# Mutating a nanobody against a Burkholderiaceae KOW domain-containing protein

The site on this KOW domain-containing protein from Burkholderiaceae posed a mixed chemical problem. A loop placed acidic side chains, which are costly to take out of water, beside aromatic rings, which favor burial. Nearby strands added charged and nonpolar side chains and backbone groups available for hydrogen bonding. All structures and binding outcomes described here were computed, and none came from an experiment.

Target sequence: MQVNTFRTGDKVMVVAKDEFYAYIDGWRGRVGSRDGLPDGYVRVECVDEGIDKQFFVPCDQVALLVGR

Starting nanobody: QVQLQESGGGLVQAGGSLRLSCAASGNIFDITAMGWYRQAPGKERELVAGIGTRGRTTYADSVKGRFTISRDNAKNTVYLQMNSLKPEDTAVYYCAVAILLRGPTISLKIYWGQGTQVTVSS

The two are predicted to dock like this:
Amino acid sequence: MQVNTFRTGDKVMVVAKDEFYAYIDGWRGRVGSRDGLPDGYVRVECVDEGIDKQFFVPCDQVALLVGR
Amino acid sequence: QVQLQESGGGLVQAGGSLRLSCAASGNIFDITAMGWYRQAPGKERELVAGIGTRGRTTYADSVKGRFTISRDNAKNTVYLQMNSLKPEDTAVYYCAVAILLRGPTISLKIYWGQGTQVTVSS
Repeated sequence: MQVNTFRTGDKVMVVAKDEFYAYIDGWRGRVGSRDGLPDGYVRVECVDEGIDKQFFVPCDQVALLVGR
Repeated sequence: QVQLQESGGGLVQAGGSLRLSCAASGNIFDITAMGWYRQAPGKERELVAGIGTRGRTTYADSVKGRFTISRDNAKNTVYLQMNSLKPEDTAVYYCAVAILLRGPTISLKIYWGQGTQVTVSS
């Protein structure tokens, strides 16, 4: 299990490893606050075409994106 | 508003088999995956098996070749056939469903059953 080293604001992408997260595989966002998260999870937040999206994703299914 | 009905657990000798079932009902419009996690005493909950709406499956390495997940789409029911059971498989098995929630914020939520005990004696 990857140690959770993400910081709030990090640019990230979901890299699903199981069917529970396959629907959001490849989705991009930023790391949100740790409030209310189970240990080992990351809050991934994004706005896509005016729609807010938020997902609680195991940290081993989230990858940092190099900023551009 | 989402109900998960688990069944099929129990006590079995090593080498034996059990079949778990989980039926989802209620506000289940956008199920994206179903499956099982398990938790043994003193350990963290772990994925056992998952199946997506298109039938793609994922298994934990420790159960590959012994467990088979399947789904009845008409009944929104998922099954776990557990063969060649080992004492290490002893745990509470939780049915899980992933549902896409549509509201002011779109999110993906995992709903959990109450759990069913599986005990494998040597």

Residues are numbered sequentially along each chain, not by an antibody scheme. In the starting model, the binder's Ala33, Tyr37, Leu47, Ala96 and Ile110 gathered around target Phe20, and its Arg56 formed a salt bridge with target Glu19. The binder's CDR3 loop ran along target residues Ile51 to Phe55. Each mutant was made from, and compared with, the working design, meaning the best design up to that point. All mutations were in the binder.

## Alanine 33 to arginine, threonine 105 to valine

This pair of mutations was predicted to underperform the starting design by a wide margin. Ala33 had rested against target Glu19 and Phe20, and Thr105 against target Asp52, Lys53 and Gln54. The mutant could not be placed reliably on the target. Arginine may have been too bulky beside the ring, although valine's share of the loss was unknown.

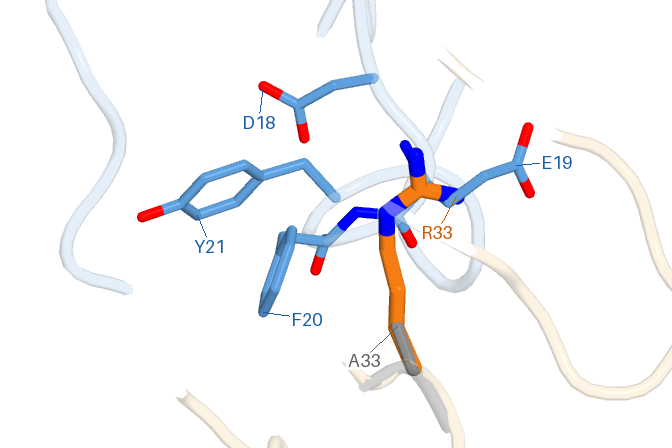
Alanine 33 to arginine, overlaid on the earlier pose near target Glu19 and Phe20, with the old side chain gray, the new one orange and target residues blue. These views use one predicted model apiece and draw its polar contacts as dashes; some don't hold up in repeat predictions, and the text doesn't count them.

## Arginine 56 to lysine, serine 107 to tyrosine, leucine 108 to glutamine

Once these mutations were introduced, the modelled interaction weakened. Arg56 had paired with target Glu19, Ser107 had grazed target Gln54 and Phe55, and Leu108 had lain against target Tyr21, Ile24 and Phe55. No dependable binding geometry emerged, but a polar amide plausibly suited that hydrophobic patch less than leucine did.

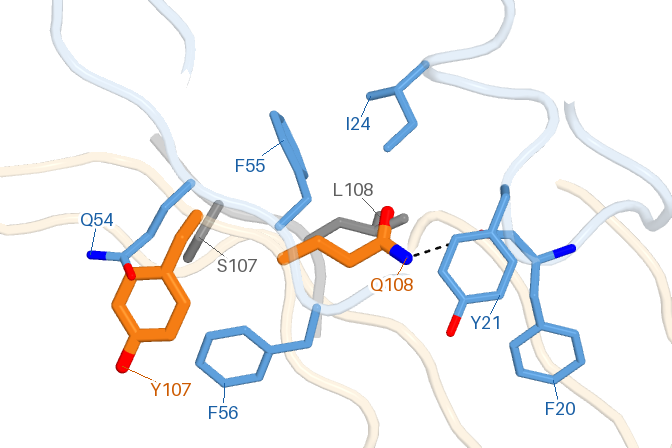
Leucine 108 to glutamine and serine 107 to tyrosine, near target Tyr21, Ile24, Gln54 and Phe55.

## Valine 97 to tyrosine, leucine 108 to valine

Together these mutations made the nanobody bind worse in the prediction, and left its placement uncertain. Val97 had only brushed target Phe20, so tyrosine may have added bulk without useful contact. At position 108, valine may have fallen short of the target patch that leucine reached.

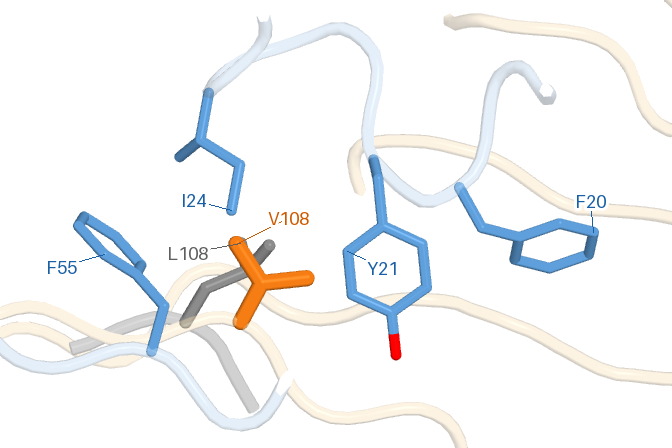
Leucine 108 to valine, near target Tyr21, Ile24 and Phe55.

## Glycine 50 to alanine, alanine 96 to leucine, isoleucine 110 to valine

This mutant was a far stronger predicted hit and became the working design. Gly50 had hardly reached target Glu19 and Phe20, whereas Ala50 packed against both. Leu96 kept the contact with target Phe20, and Val110 touched target Tyr21 as well as that ring.

Elsewhere, binder Ala98 met target Phe20, and binder Tyr37 and Ser107 gained hydrogen bonds to target Asp18 and Gln54, respectively. Binder Leu47 and Thr58 stopped packing against target Asp18, as did binder Arg56 against target Glu19. A snugger nonpolar pocket around the phenyl ring probably explained the gain, though no single mutation could be credited.

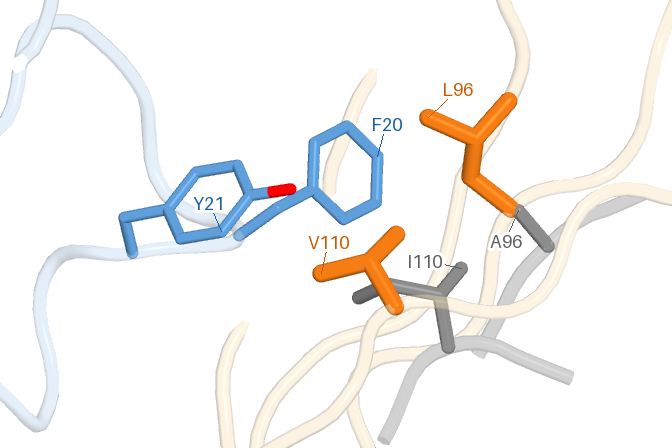
Isoleucine 110 to valine and alanine 96 to leucine, beside target Phe20 and Tyr21.

## Threonine 58 to lysine, isoleucine 106 to valine

Judged against the working design, this mutant's predicted hold was firmer, and both mutations were carried forward. Thr58 had scarcely touched target Glu19, while the longer, positively charged Lys58 lay against it and formed a salt bridge. Val106 lost isoleucine's contact with target Ile51 but kept the backbone hydrogen bonds to target Asp52 and Gln54. Binder Ser107 settled against target Gln54, and binder Tyr37 lost its bond to target Asp18. The charge pair was the likelier cause, but it was not tested alone.

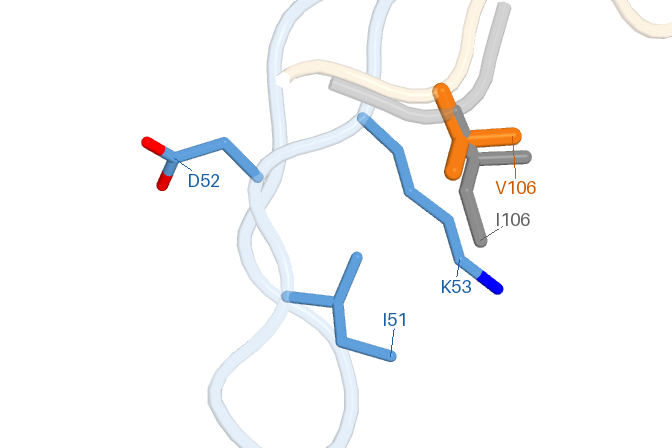
Isoleucine 106 to valine, beside target Ile51, Asp52 and Lys53.

## Leucine 108 to tyrosine

The affinity of the leucine 108 to tyrosine mutant was estimated to be higher, and it became the working design. By this stage, Leu108 had been touching target Ile24 and pairing its backbone with target Gln54 and Phe56. Tyr108 kept those contacts, added packing against target Tyr23 and Phe55, and hydrogen-bonded to the backbone of target Phe20. Tyrosine apparently suited the spot because its ring covered a hydrophobic surface while its hydroxyl reached a polar partner.

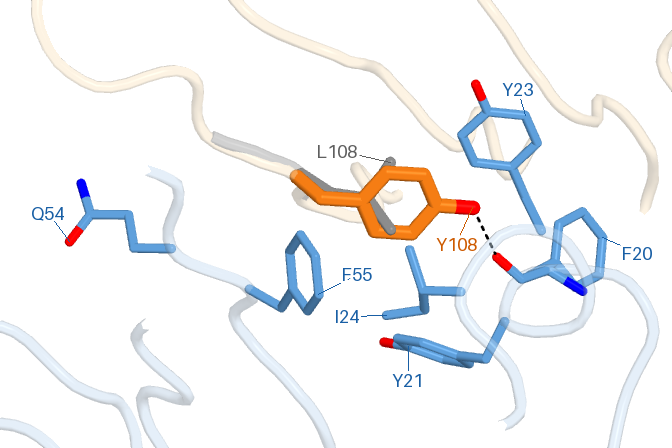
Leucine 108 to tyrosine, among target Phe20, Tyr23, Ile24 and Phe55.

## Leucine 100 to arginine, tyrosine 108 to phenylalanine

This pair was predicted to underperform the working design badly. Leu100 had leaned on target Tyr23, but Arg100 found no lasting partner. Phe108, lacking the hydroxyl, lost the bond to target Phe20 and left target Tyr23 and Ile24, lying against Lys53 and Phe55. Binder Thr32 also lost target Tyr23, and binder Ala50 and Ala98 lost target Phe20, suggesting a general loosening around the aromatic loop.

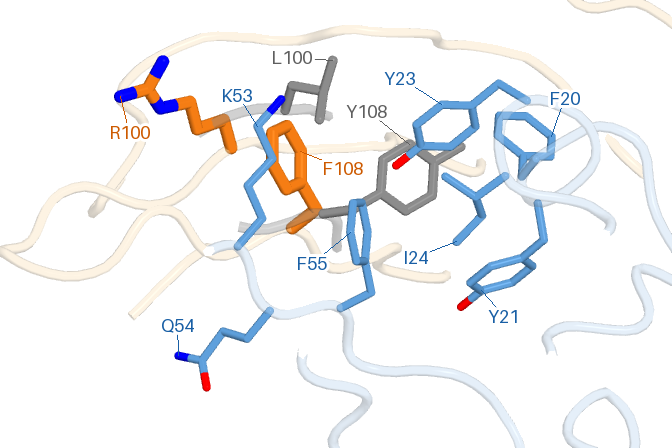
Tyrosine 108 to phenylalanine and leucine 100 to arginine, near target Phe20, Tyr23, Lys53 and Phe55.

## Threonine 32 to isoleucine, leucine 100 to isoleucine, tyrosine 108 to leucine

With these mutations in place, the computed interaction weakened sharply. Ile32 still touched target Tyr23, but Ile100 no longer did. Leu108 kept the backbone pairing while losing target Ile24 and the hydrogen bond to target Phe20. New packing by binder Val106 and Ser107 against target Lys53 and Gln54 evidently did not compensate.

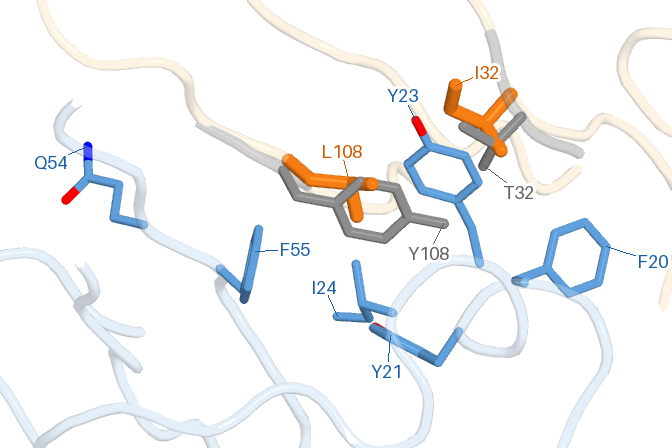
Tyrosine 108 to leucine and threonine 32 to isoleucine, near target Phe20, Tyr23, Ile24 and Phe55.

## Alanine 33 to tryptophan, tyrosine 108 to leucine

These mutations were predicted to make the nanobody bind far worse, and no trustworthy complex resulted. Ala33 had sat directly against target Phe20, where tryptophan, like arginine earlier, probably lacked room. Leucine also removed the hydrogen-bonding ring at position 108, so either mutation could have contributed.

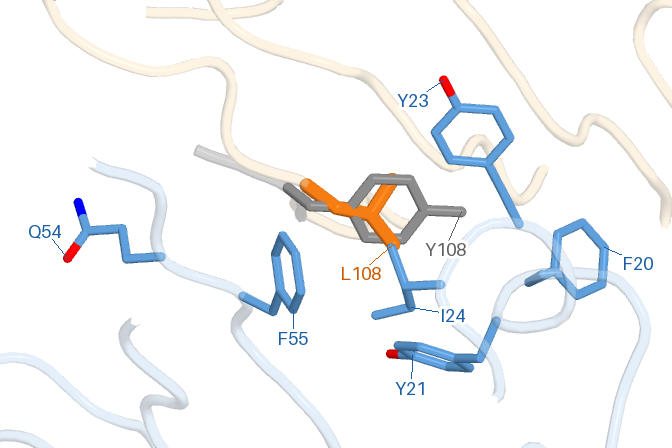
Tyrosine 108 to leucine, overlaid on the earlier pose near target Phe20, Tyr23 and Phe55.

## Lysine 58 to histidine, valine 106 to tyrosine

This mutant was a weaker predicted hit than the working design. Histidine, shorter than lysine and mostly uncharged, lost the salt bridge to target Glu19. Val106 had by now come into contact with target Ile51. Tyr106 kept that contact and the backbone bonds, and also reached target Lys53, which left the missing charge pair as the more plausible explanation.

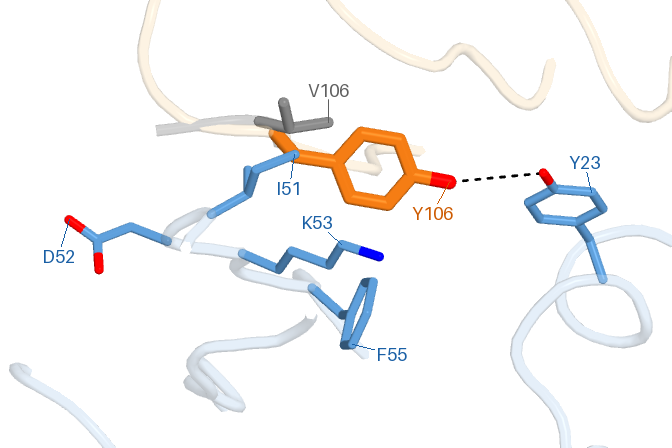
Valine 106 to tyrosine, beside target Ile51, Asp52 and Lys53.

## Leucine 100 to methionine, tyrosine 108 to valine

Compared with the working design, this mutant's modelled hold was much looser, and its position on the target was unresolved. Methionine replaced the leucine that had touched target Tyr23. Valine seemed the more drastic change, being too short to span target Tyr23, Ile24 and Phe55 and having no hydroxyl for the Phe20 backbone.

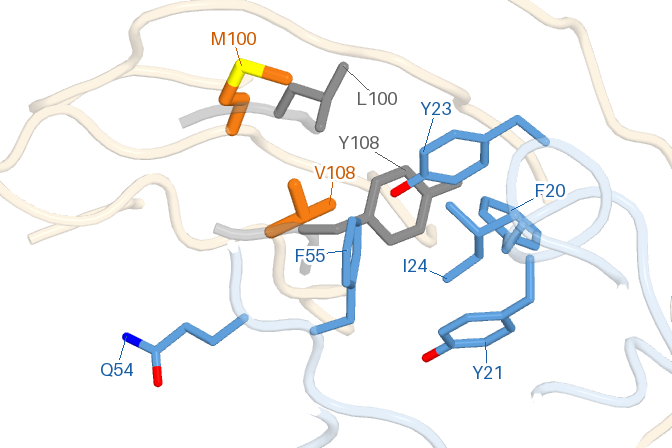
Tyrosine 108 to valine and leucine 100 to methionine, near target Tyr23, Ile24 and Phe55.

## Glycine 35 to aspartate

The affinity of the glycine 35 to aspartate mutant was estimated to be far below that of the working design. Gly35 had made only glancing contact with target Phe20, yet this mutation alone left no credible bound arrangement. Glycine probably left space for the ring, and aspartate would have brought both bulk and charge into a nonpolar pocket.

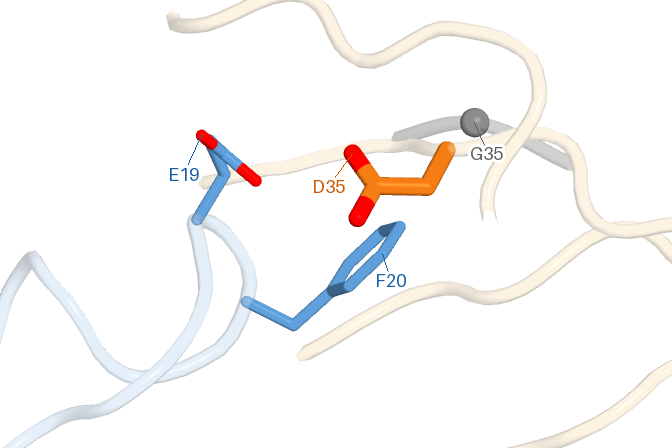
Glycine 35 to aspartate, overlaid on the earlier pose near target Glu19 and Phe20.

## Leucine 96 to alanine, valine 106 to leucine, tyrosine 108 to glutamine

This set fell far short of the working design in the prediction. Leu96 had touched target Phe20, Val106 target Ile51, and Tyr108 the target's hydrophobic patch. The new contacts could not be established, but alanine and glutamine presumably removed nonpolar surface from separate parts of the interface at once.

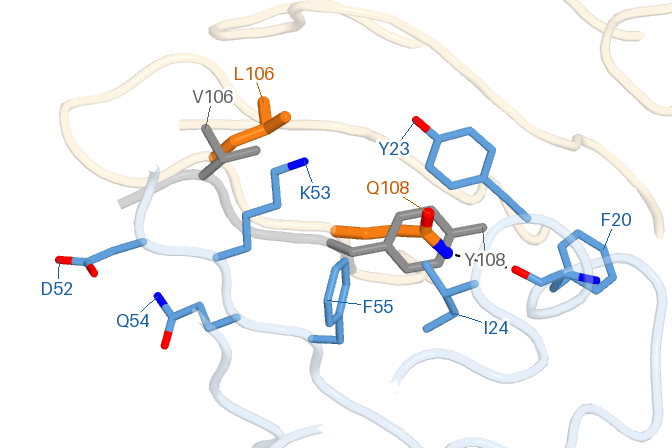
Tyrosine 108 to glutamine and valine 106 to leucine, near target Tyr23, Ile24, Lys53 and Phe55.

## Leucine 100 to isoleucine, tyrosine 108 to proline

Once these mutations were made, the predicted interaction weakened greatly, with no reliable model of the complex. Tyr108 had paired its backbone with target Gln54 and Phe56. Proline has no amide hydrogen, so it probably disrupted that pairing besides removing the aromatic ring. Isoleucine may also have disturbed the contact with target Tyr23.

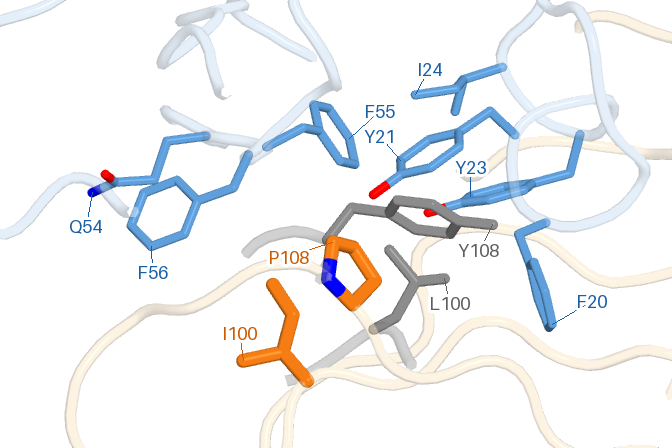
Tyrosine 108 to proline and leucine 100 to isoleucine, near target Tyr23, Gln54, Phe55 and Phe56.

## Glycine 35 to proline, leucine 96 to threonine

These mutations made the nanobody bind far worse in the calculation. Both positions had bordered target Phe20, Gly35 loosely and Leu96 closely, and the mutant found no convincing fit. Proline may have distorted or crowded the pocket, while threonine would have made its lining more polar.

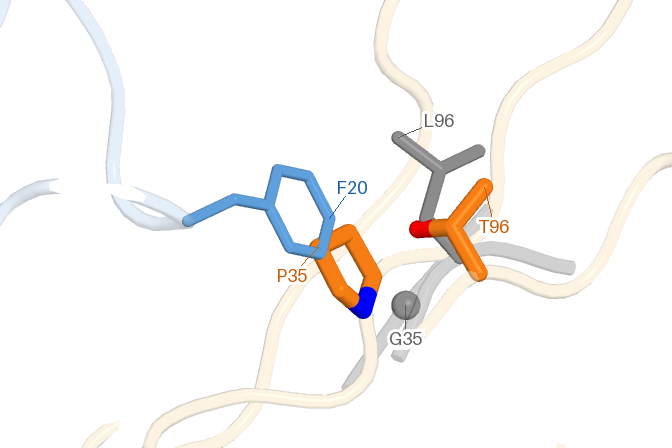
Leucine 96 to threonine and glycine 35 to proline, overlaid on the earlier pose beside target Phe20.

## Threonine 32 to tryptophan, tyrosine 108 to phenylalanine

The binder with this pair was computed to be a weaker hit. Trp32 retained the contact with target Tyr23. Phe108 kept the backbone pairing and nestled among target Tyr21, Tyr23, Ile24 and Phe55, but made no hydrogen bond to target Phe20. A loss despite such packing suggested that the hydroxyl mattered, although tryptophan could have carried its own cost.

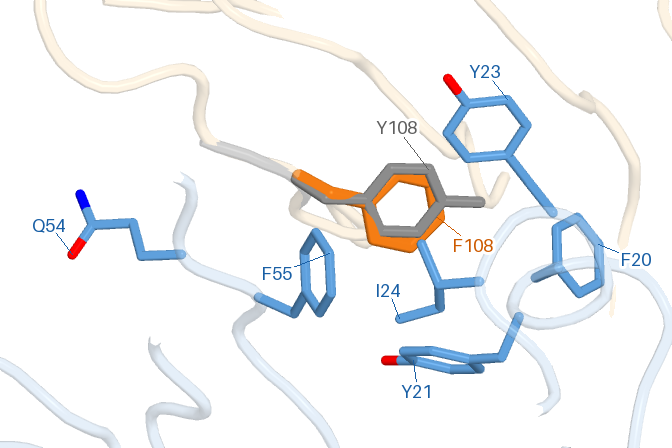
Tyrosine 108 to phenylalanine, among target Phe20, Tyr21, Tyr23, Ile24 and Phe55.

## Leucine 96 to valine, leucine 100 to methionine

This mutant's predicted hold was about as firm as that of the working design, which was retained. Val96 still touched target Phe20, though binder Ala50 no longer did, and Met100 gave up leucine's contact with target Tyr23. A smaller branched hydrophobe thus seemed acceptable at position 96, and the contact from position 100 appeared dispensable.

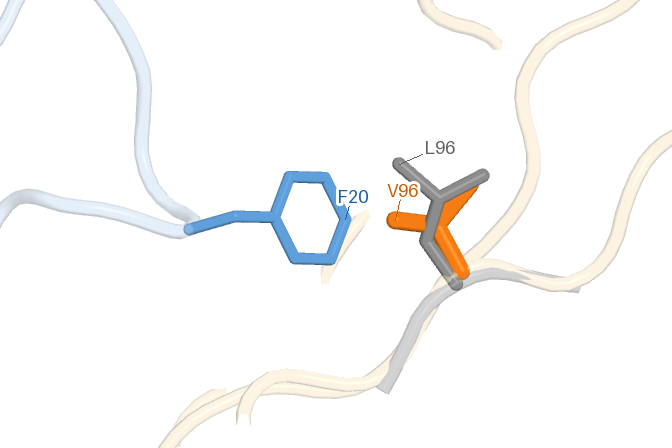
Leucine 96 to valine, beside target Phe20.

## Threonine 105 to asparagine

The affinity of the threonine 105 to asparagine mutant was estimated to be lower than that of the working design. Thr105 had lain across target Asp52, Lys53 and Gln54, whereas Asn105 touched only Asp52. Threonine's compact, branched shape probably fitted this strand better than the more polar amide.

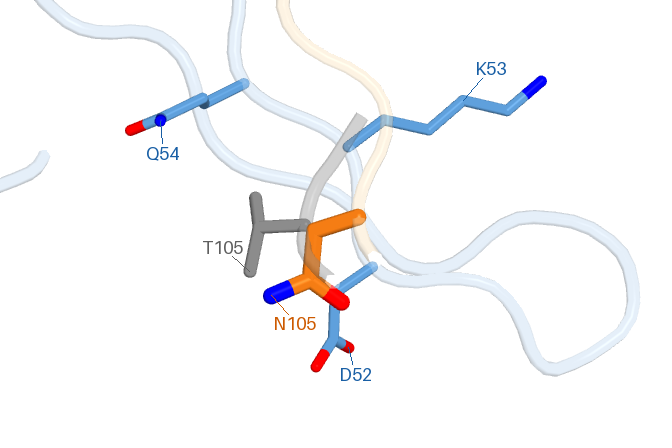
Threonine 105 to asparagine, beside target Asp52, Lys53 and Gln54.

## Alanine 50 to glycine, lysine 58 to threonine, tyrosine 108 to glutamine

This set was predicted to underperform the working design severely. It removed the methyl group beside target Glu19 and Phe20, the positive charge paired with Glu19, and the ring against target Tyr23, Ile24 and Phe55. The resulting complex was too uncertain to interpret, and the losses could not be separated.

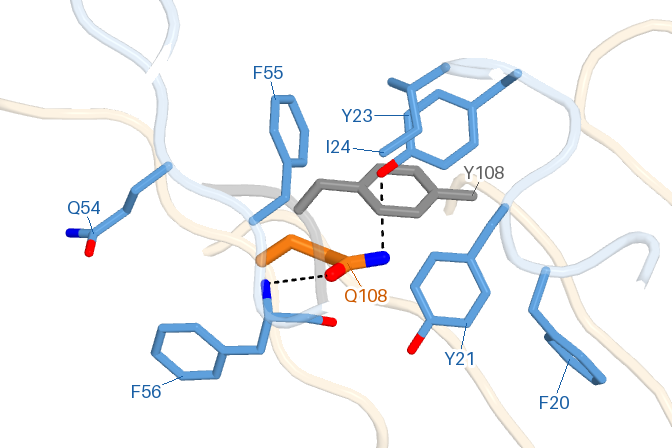
Tyrosine 108 to glutamine, near target Phe20, Tyr23, Ile24 and Phe55.

## The final design and what the predictions favored

The best design combined glycine 50 to alanine, threonine 58 to lysine, alanine 96 to leucine, isoleucine 106 to valine, leucine 108 to tyrosine and isoleucine 110 to valine. It was predicted to bind far better than the starting nanobody, with a confidently modelled interface.

Final sequence: QVQLQESGGGLVQAGGSLRLSCAASGNIFDITAMGWYRQAPGKERELVAAIGTRGRTKYADSVKGRFTISRDNAKNTVYLQMNSLKPEDTAVYYCLVAILLRGPTVSYKVYWGQGTQVTVSS

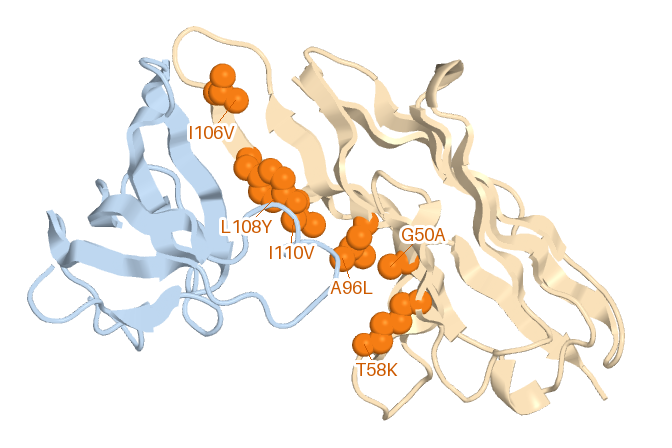
The whole final complex, with the target pale blue, the binder pale orange and side chains that differ from the start as orange spheres.

The predictions favored a close-fitting nonpolar pocket for target Phe20. In the binder, this meant small residues at positions 33, 35, 50 and 98, branched hydrophobes at 96 and 110, and framework Tyr37 and Leu47. At the pocket's edge, they favored designs with a long, positive side chain at 58 to meet target Glu19.

Along the target's strand, they favored backbone pairing through binder positions 106 and 108, with threonine at 105. Tyrosine at 108 was the one gain traced to a single mutation, and it linked the target's strand to its aromatic loop. Changes to avoid were aspartate at 35 and asparagine at 105. On the less direct evidence of combined mutations, the predictions also disfavored bulk at 33, proline at 35, a polar residue at 96, loss of the charge at 58 and every tested replacement of Tyr108.